Interviewer: The target is a bacterial transcriptional regulator of the AsnC family: MLTAIILINVERTRVNEVASELADMPAISEVFSVSGPYDLIAIARVRENEALAQLVTERLLTIDGIAKTQTLLAFKAYSRHDLEAMFSV

The starting binder is an antibody Fv: VH: EVQLVQSGAEVKKPGSSVKVSCKASGGKIIFEAFSWVRQAPGQGLEWMGGITPIVDEINYAQKFQGRVTITADESTSTAYMELSSLRSEDTAVYYCARLFKSSRHGHIGIESWGQGTLVTVSS VL: NFMLTQPHSVSESPGKTVTISCTRSSGSIGSNYIYWYQQRPGSAPTTVIYRNDKLPSGVPDRFSGSIDSSSNSASLTISGLKTEDEADYYCQSYDSSLKSLVFGGGTKLTVL

Backbone model:
């Protein structure tokens, strides 16, 4: 299972529409409307690198209103639950 | 637009297994979510389980847990359902079904259906 | 988990209107979308209503769906009945706790 962070710019009036469509996808676990240079951040979880490539280069292109994307592949995730499980007896 | 074509009818003996195939054409299977639904003669529709390939998520109905295996093969655009330890009560038409893509996580309702595969379990 | 209950059969004359009910046993009918499937004899089902009240492309607008929170039920309404509407009809919802599709028992519509 791979995790990626997808940074998305959206046509001005279509942010909620795009966010809703992204949030309905099985591969998208969370969508945030954010401040800063991007409009939305989507957290993608997919089975492997090829699935991520297909999601970004094929599935996302079918969504009207996306102006540009930038994909950040997560190498490692850190969480309190993982650390606690590691040290549990 | 995506068409579902299932394998042909089968006659099986009690205690054996059956594997039904469902070939999807007109789209990439990785973006699809599938369910398997069966219908015994003169009876209603019964959900067996489903698969969402892009996240490797598989869910089974409790009644079939331990007897059903659902898989998908992207290279052949084919989904499979295997039912083991067959009984005469498993005589039914088995449907593959493709879910709507734009609903909450794709597992909410069926958009299109395969033609069905009759499986007859008799001695 | 919950069940969806439909009448076993309904009948009506050509040109008239029929309503098929789908009652949810526990939890709110509005918790998840309702879908309706038509199955003609010897054929696979086809979807006639999705997301409570929406028609797929190619389904006549004489088909409609509705939700009634007070009776905890959904309804499929067919107006201007035609003989080709004679079929079995199933409602379906989703059980989020079991991650499972739940079907109603089905209703046989006879057009006399």
């Amino acid at each position: 299972m791979l995790t990626a962070i997808i940074l998305i710019n959206v046509e001005r009036t279509r942010v909620n529409e795009v966010a809703s469509e992204l949030a309905d996808m099985p591969a998208i676990s969370e969508v945030f409307s954010v401040s800063g240079p991007y409009d939305l951040i989507a957290i993608a979880r997919v089975r492997e690198n090829e699935a991520l490539a297909q999601l970004v280069t094929e599935r996302l292109l079918t969504i009207d209103g996306i102006a540009k994307t930038q994909t950040l592949l997560a190498f490692k995730a850190y969480s309190r639950h993982d650390l606690e499980a590691m040290f549990s007896v | 637009e995506v068409q579902l074509v299932q394998s042909g009818a089968e006659v099986k003996k009690p205690g054996s297994s059956v594997k039904v195939s469902c070939k999807a054409s007109g789209g990439k299977i990785i973006f699809e979510a599938f369910s398997w639904v069966r219908q015994a003669p003169g009876q209603g529709l019964e959900w067996m389980g489903g698969i969402t390939p892009i996240v490797d998520e598989i869910n089974y109905a409790q009644k079939f847990q331990g007897r059903v295996t659902i898989t998908a093969d992207e290279s052949t655009s084919t989904a499979y359902m295997e039912l083991s330890s067959l009984r005469s009560e498993d005589t039914a038409v088995y449907y593959c079904a493709r879910l709507f893509k734009s609903s909450r996580h794709g597992h909410i309702g069926i958009e299109s259906w395969g033609q069905g595969t009759l499986v007859t379990v008799s001695s | 988990n919950f069940m969806l209950t439909q009448p076993h059969s309904v009948s009506e004359s050509p040109g008239k209107t029929v309503t098929i009910s789908c009652t949810r046993s526990s939890g709110s009918i509005g918790s998840n979308y309702i879908y309706w499937y038509q199955q003609r004899p010897g054929s696979a089902p086809t979807t006639v209503i999705y997301r409570n009240d929406k028609l797929p492309s190619g389904v006549p607008d004489r088909f409609s769906g509705s939700i009634d929170s007070s009776s905890n039920s959904a309804s499929l309404t067919i107006s201007g009945l035609k003989t080709e509407d004679e079929a079995d009809y199933y409602c379906q919802s989703y059980d989020s706790s079991l991650k499972s599709l739940v079907f109603g028992g089905g209703t046989k519509l006879t057009v006399l």

Which part of the target is the site?

Designer: It takes in M1, the stretch from A23 to V31, R45 to R47, and the helical residues A51, Q54, L55, E58 and R59. Numbering is sequential along each chain, and antibody residues are marked VH or VL. All structures and changes in binding here are predictions, not measurements.

Interviewer: How does VH D56T/S102A fare?

Designer: These positions lie in CDR-H2 and CDR-H3, respectively. The starting antibody cannot be placed reliably on the target, so its contacts are unknown. The design ranks lower, and its own placement is too uncertain to show why.

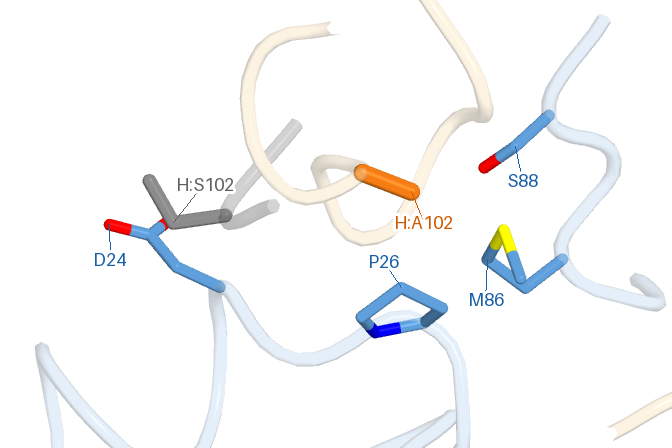
VH S102A is shown by target D24, P26, M86 and S88, with the old binder overlaid on the new pose, the old side chain gray, the new orange and the target blue. Dashes in these pictures mark polar contacts in a single prediction; a bond that most other predictions lack is treated as absent in the text.

Interviewer: What about VH D56W/S103N?

Designer: This puts a large aromatic in CDR-H2 and an amide in CDR-H3. The pair is predicted to be deleterious relative to the start, and no dependable binding mode emerges.

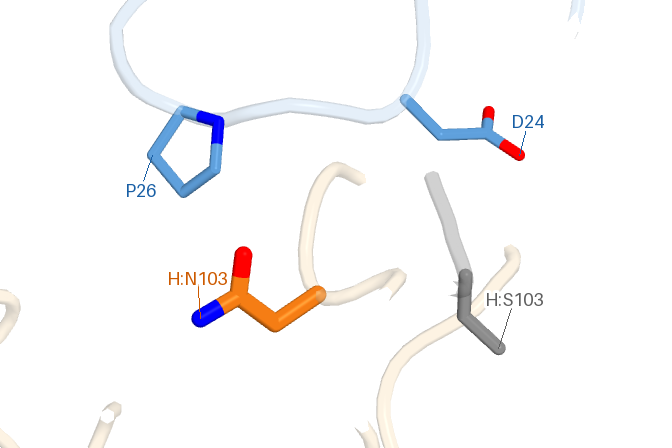
VH S103N appears with target D24 and P26, the old binder overlaid on the new pose.

Interviewer: And VH K28P/D56F?

Designer: CDR-H1 loses a positive charge and CDR-H2 a negative one. The modelled interaction gets weaker, with no trustworthy contacts to explain it.

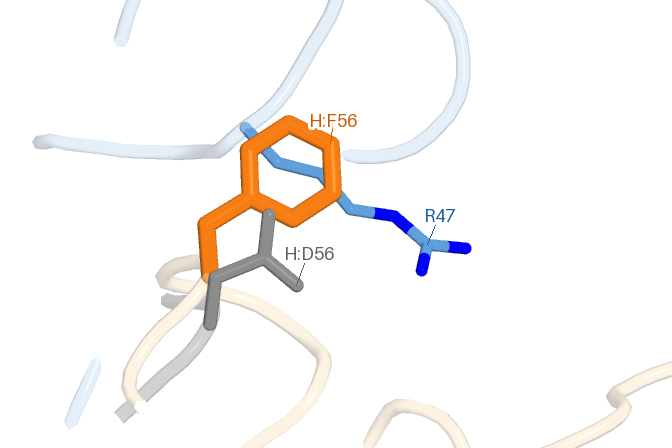
VH D56F is shown beside target R47.

Interviewer: What does VH S102Y/S103Y do?

Designer: Neighbouring serines in CDR-H3 become bulky aromatics. This ranks lower than the start, and how it sits on the target is unresolved.

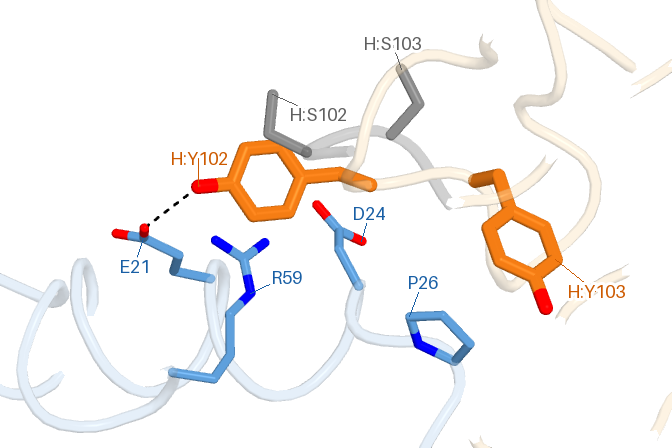
VH S102Y/S103Y appears with target E21, D24, P26 and R59.

Interviewer: How about VH I54R by itself?

Designer: A hydrophobic side chain in CDR-H2 becomes long and charged, which is predicted to be deleterious. The position may prefer a nonpolar residue, though there is no reliable pose to support that inference.

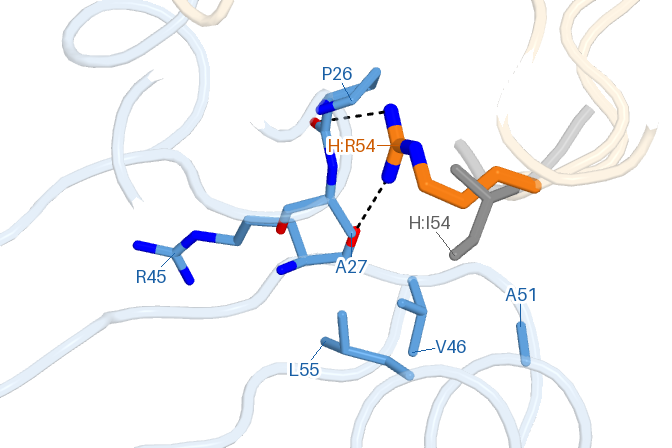
VH I54R is shown among target P26, A27, R45, V46, A51 and L55.

Interviewer: And next door, VH P53Q?

Designer: Glutamine replaces a proline that restricts the backbone. The design ranks lower, so the start remains the running best. Its placement is uncertain, but the proline may help shape CDR-H2.

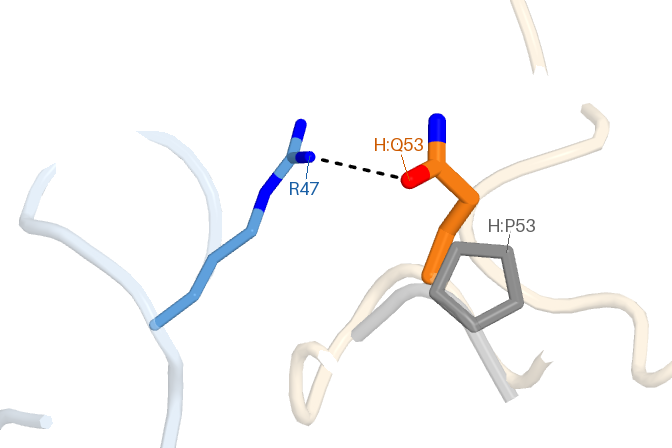
VH P53Q appears beside target R47.

Interviewer: What happens with VH S103G/I108Y?

Designer: CDR-H3 loses one side chain and gains an aromatic ring elsewhere. The pair is predicted to be beneficial and becomes the running best. The antibody now has a credible pose, in which VH G103 grazes target A23 and VH Y108 makes no consistent target contact. Glycine may let the loop adopt a better shape, but neither substitution is tested alone.

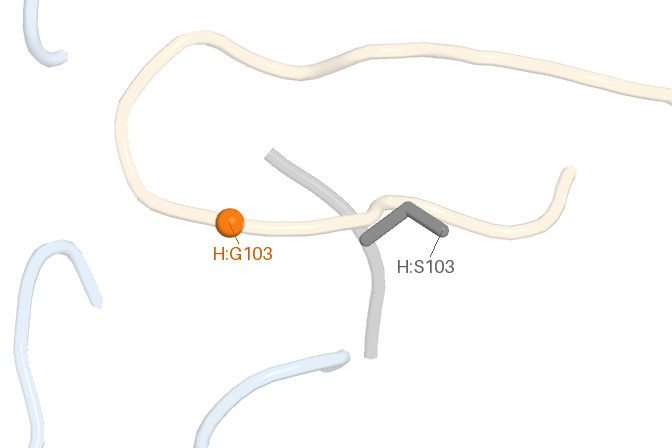
VH S103G is shown with the old binder overlaid on the new pose and no target residue near enough to draw.

Interviewer: On that background, what does VH R104V do?

Designer: It removes an arginine that forms a salt bridge with target E30. The modelled interaction gets much stronger, and the substitution is carried forward. VH V104 rests against target A23, S29 and E30, and its backbone hydrogen-bonds to that of A23. Elsewhere, VH I54 gains packing against target L55, while VH K101 gains a hydrogen bond to the target's A23 backbone and contact with M25. A compact side chain probably lets the loops seat more closely, outweighing the lost salt bridge.

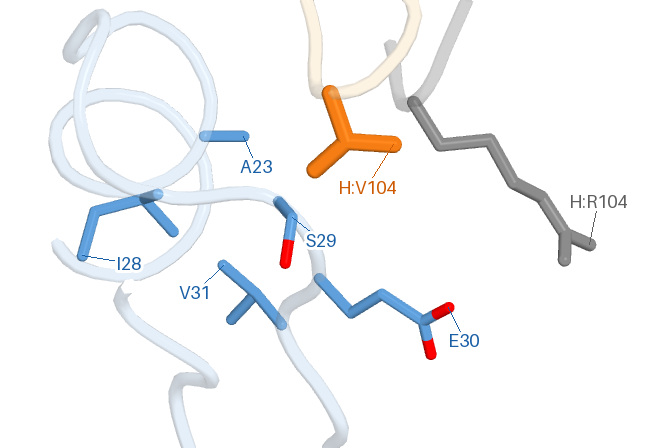
VH R104V appears with target A23, I28, S29, E30 and V31.

Interviewer: How does VH F31L/G103N compare?

Designer: VH F31, in CDR-H1, lies against target Q54, L55, E58 and R59, and the backbone of VH G103 hydrogen-bonds to target D24. The design ranks far lower than the running best and has no reliable pose. Losing the ring, losing the glycine or both could be responsible.

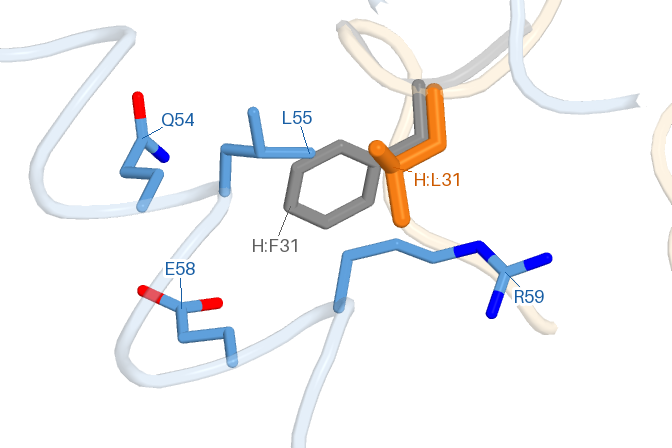
VH F31L is overlaid on the earlier design's pose by target Q54, L55, E58 and R59.

Interviewer: What about VH G103V alone?

Designer: This adds a branched side chain where the backbone meets target D24. It is predicted to be strongly deleterious, and the binding mode becomes uncertain. The loop may need glycine's small size or its unusual range of backbone angles.

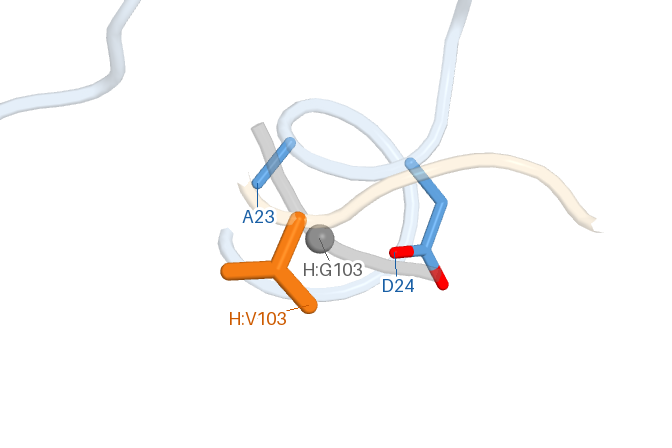
VH G103V is shown with target A23 and D24.

Interviewer: And VH F31N with VL R51D?

Designer: The phenylalanine covers the target helix around L55, while VL R51, in CDR-L2, forms a salt bridge with target D24. The modelled interaction gets far weaker, leaving no dependable pose. Asparagine offers less packing surface and aspartate could repel D24, but their effects cannot be separated.

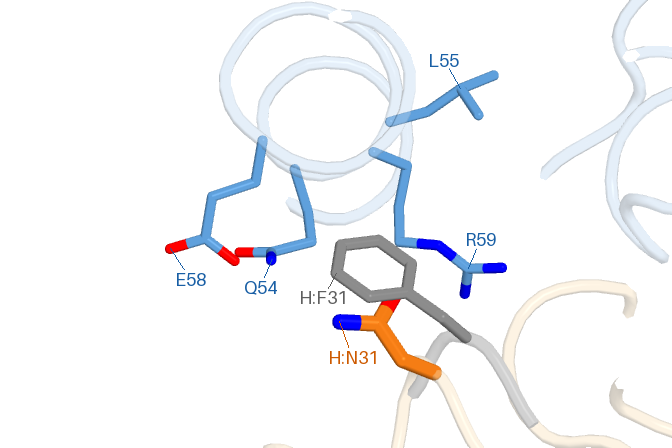
VH F31N appears beside target Q54, L55, E58 and R59.

Interviewer: What comes of VH F31E/V104S?

Designer: Both replace nonpolar residues, one on that same helix and the other against target A23, S29 and E30. The design ranks much lower and cannot be placed with confidence. Glutamate near target E58 may be unfavorable, and serine may fill valine's space poorly.

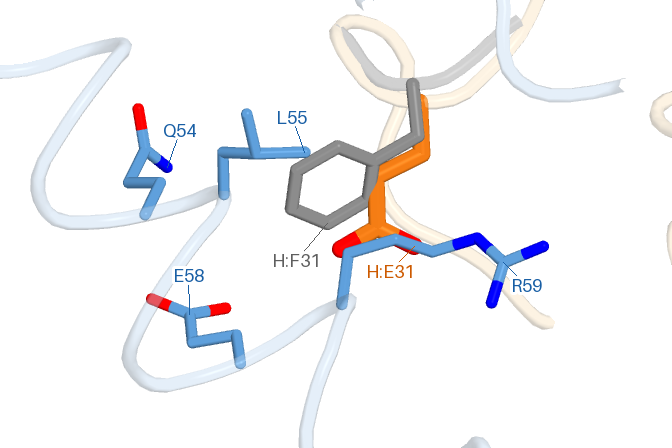
VH F31E is overlaid on the earlier design's pose by target Q54, L55, E58 and R59.

Interviewer: How does VH G103R fare?

Designer: It puts a positive side chain on the residue that hydrogen-bonds to the acidic target D24. The substitution is predicted to be highly deleterious, with no settled pose. As with valine, room or backbone shape is the likely problem, and a complementary charge does not appear to compensate.

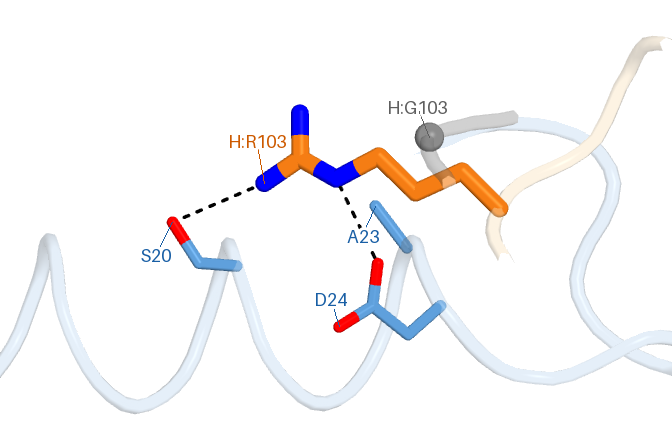
VH G103R is shown with target S20, A23 and D24.

Interviewer: What about VH K101L/G103N?

Designer: VH K101 hydrogen-bonds to the target backbone at A23, M25 and I28 and lies against D24, M25 and P26, while VH G103 bonds to D24. The modelled interaction becomes much weaker. VH L101 still touches target D24 and P26, and VH N103 keeps the backbone bond, but the lysine's hydrogen bonds vanish and VH V104 loses its packing. Leucine has no ammonium group to offer backbone carbonyls, which may loosen the loop, though the asparagine could also contribute.

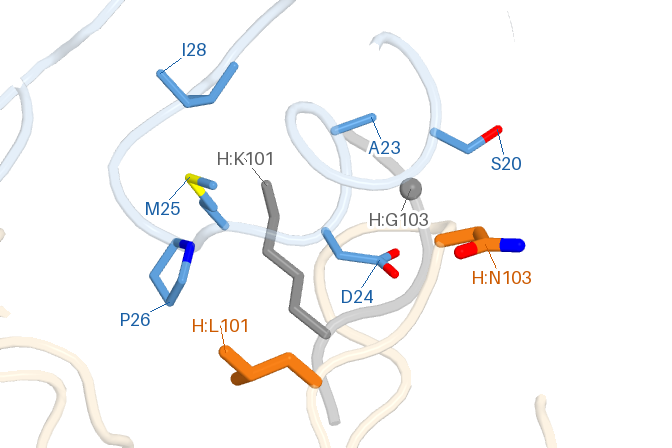
VH K101L/G103N appears among target S20, A23, D24, M25, P26 and I28.

Interviewer: And VH T52I/V55I?

Designer: Both sit in CDR-H2. VH T52 brushes target P26, and VH V55 lightly touches target M1, P26, A27, R45 and R47. The design ranks higher and becomes the running best. The isoleucines keep those glancing contacts, with VH I55 also just reaching target V46. Extra nonpolar bulk may improve the fit, but the contacts change too little to explain the gain or assign it to either substitution.

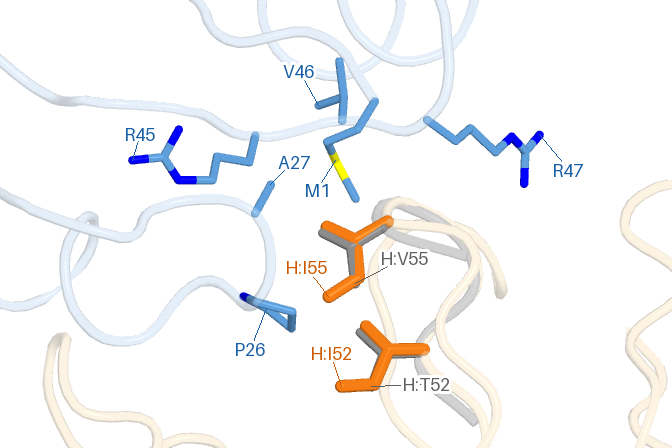
VH T52I/V55I is shown with target M1, P26, A27, R45, V46 and R47.

Interviewer: With those in place, what does VH G103I do?

Designer: The glycine it replaces still makes its backbone hydrogen bond to target D24. Isoleucine is predicted to be strongly deleterious, and the pose is no longer reliable. That matches valine and arginine, again suggesting little tolerance for a side chain here.

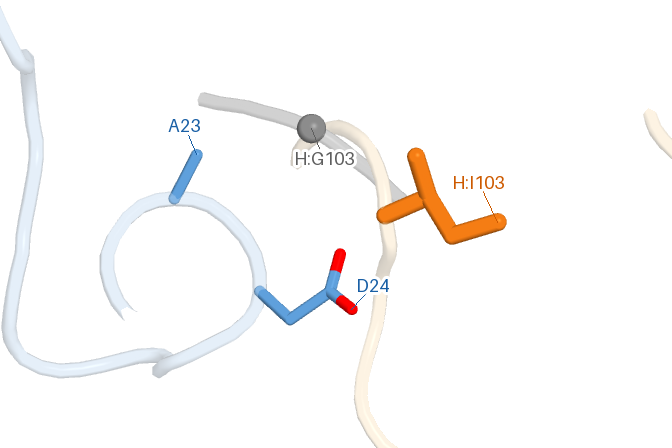
VH G103I appears beside target A23 and D24.

Interviewer: How does VH I55A/K101P compare?

Designer: VH I55 skims target M1, P26, A27 and R45 to R47, while VH K101 bonds to the target backbone at A23, M25 and I28 and leans on D24. The design ranks far lower. VH A55 no longer reaches target P26 or A27, and VH P101 keeps only the packing against D24. VH S102 and V104 gain backbone bonds to target D24 and A23, respectively, but VH G103 loses its bond and VH I30 loses contact with target Q54. Proline may reshape CDR-H3 as well as removing the lysine's bonds, although the alanine may share the blame.

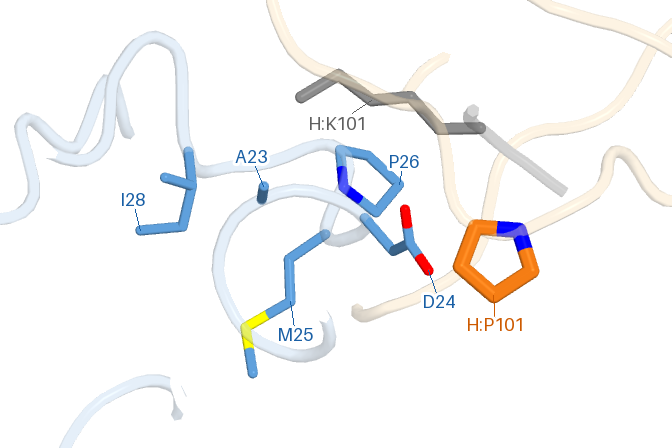
VH K101P is shown with target A23, D24, M25, P26 and I28.

Interviewer: Which design is best overall?

Designer: The one carrying VH T52I/V55I/S103G/R104V/I108Y, which ranks far higher than the start and has a confidently predicted interface: VH: EVQLVQSGAEVKKPGSSVKVSCKASGGKIIFEAFSWVRQAPGQGLEWMGGIIPIIDEINYAQKFQGRVTITADESTSTAYMELSSLRSEDTAVYYCARLFKSGVHGHYGIESWGQGTLVTVSS VL: NFMLTQPHSVSESPGKTVTISCTRSSGSIGSNYIYWYQQRPGSAPTTVIYRNDKLPSGVPDRFSGSIDSSSNSASLTISGLKTEDEADYYCQSYDSSLKSLVFGGGTKLTVL

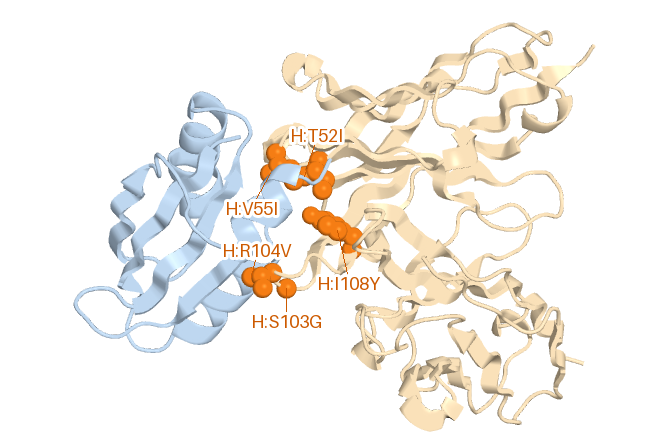
The whole final complex shows the target in pale blue and the binder in pale orange, with side chains that differ from the start as orange spheres.

Interviewer: So what does this target want from a binder?

Designer: The predictions favor a CDR-H3 that fits closely against target A23 to E30, with lysine at VH 101 to bond to the backbone, glycine at VH 103 beside D24, and a compact valine at VH 104. The glycine and valine have the clearest support, because single substitutions test them.

They also favor nonpolar packing along the target's helix and its neighbours. VH F31 covers Q54, L55, E58 and R59, VH I30 meets R47, A51 and Q54, and VH I54 meets A27, V46 and L55. Isoleucines at VH 52 and 55 are favored as a pair.

Salt bridges join VH K28 to target E58, framework VH E74 to target R47, and VL R51 to target D24, though none is tested in isolation. Target R47 also hydrogen-bonds to the backbones of VH P53 and I54 and lies against VH D56.

The predictions disfavor bulk at VH 103, arginine at VH 54 or 104, and glutamine at VH 53. Every design replacing VH F31, D56 or K101 also ranks lower, always alongside another substitution, so keeping them is the cautious choice.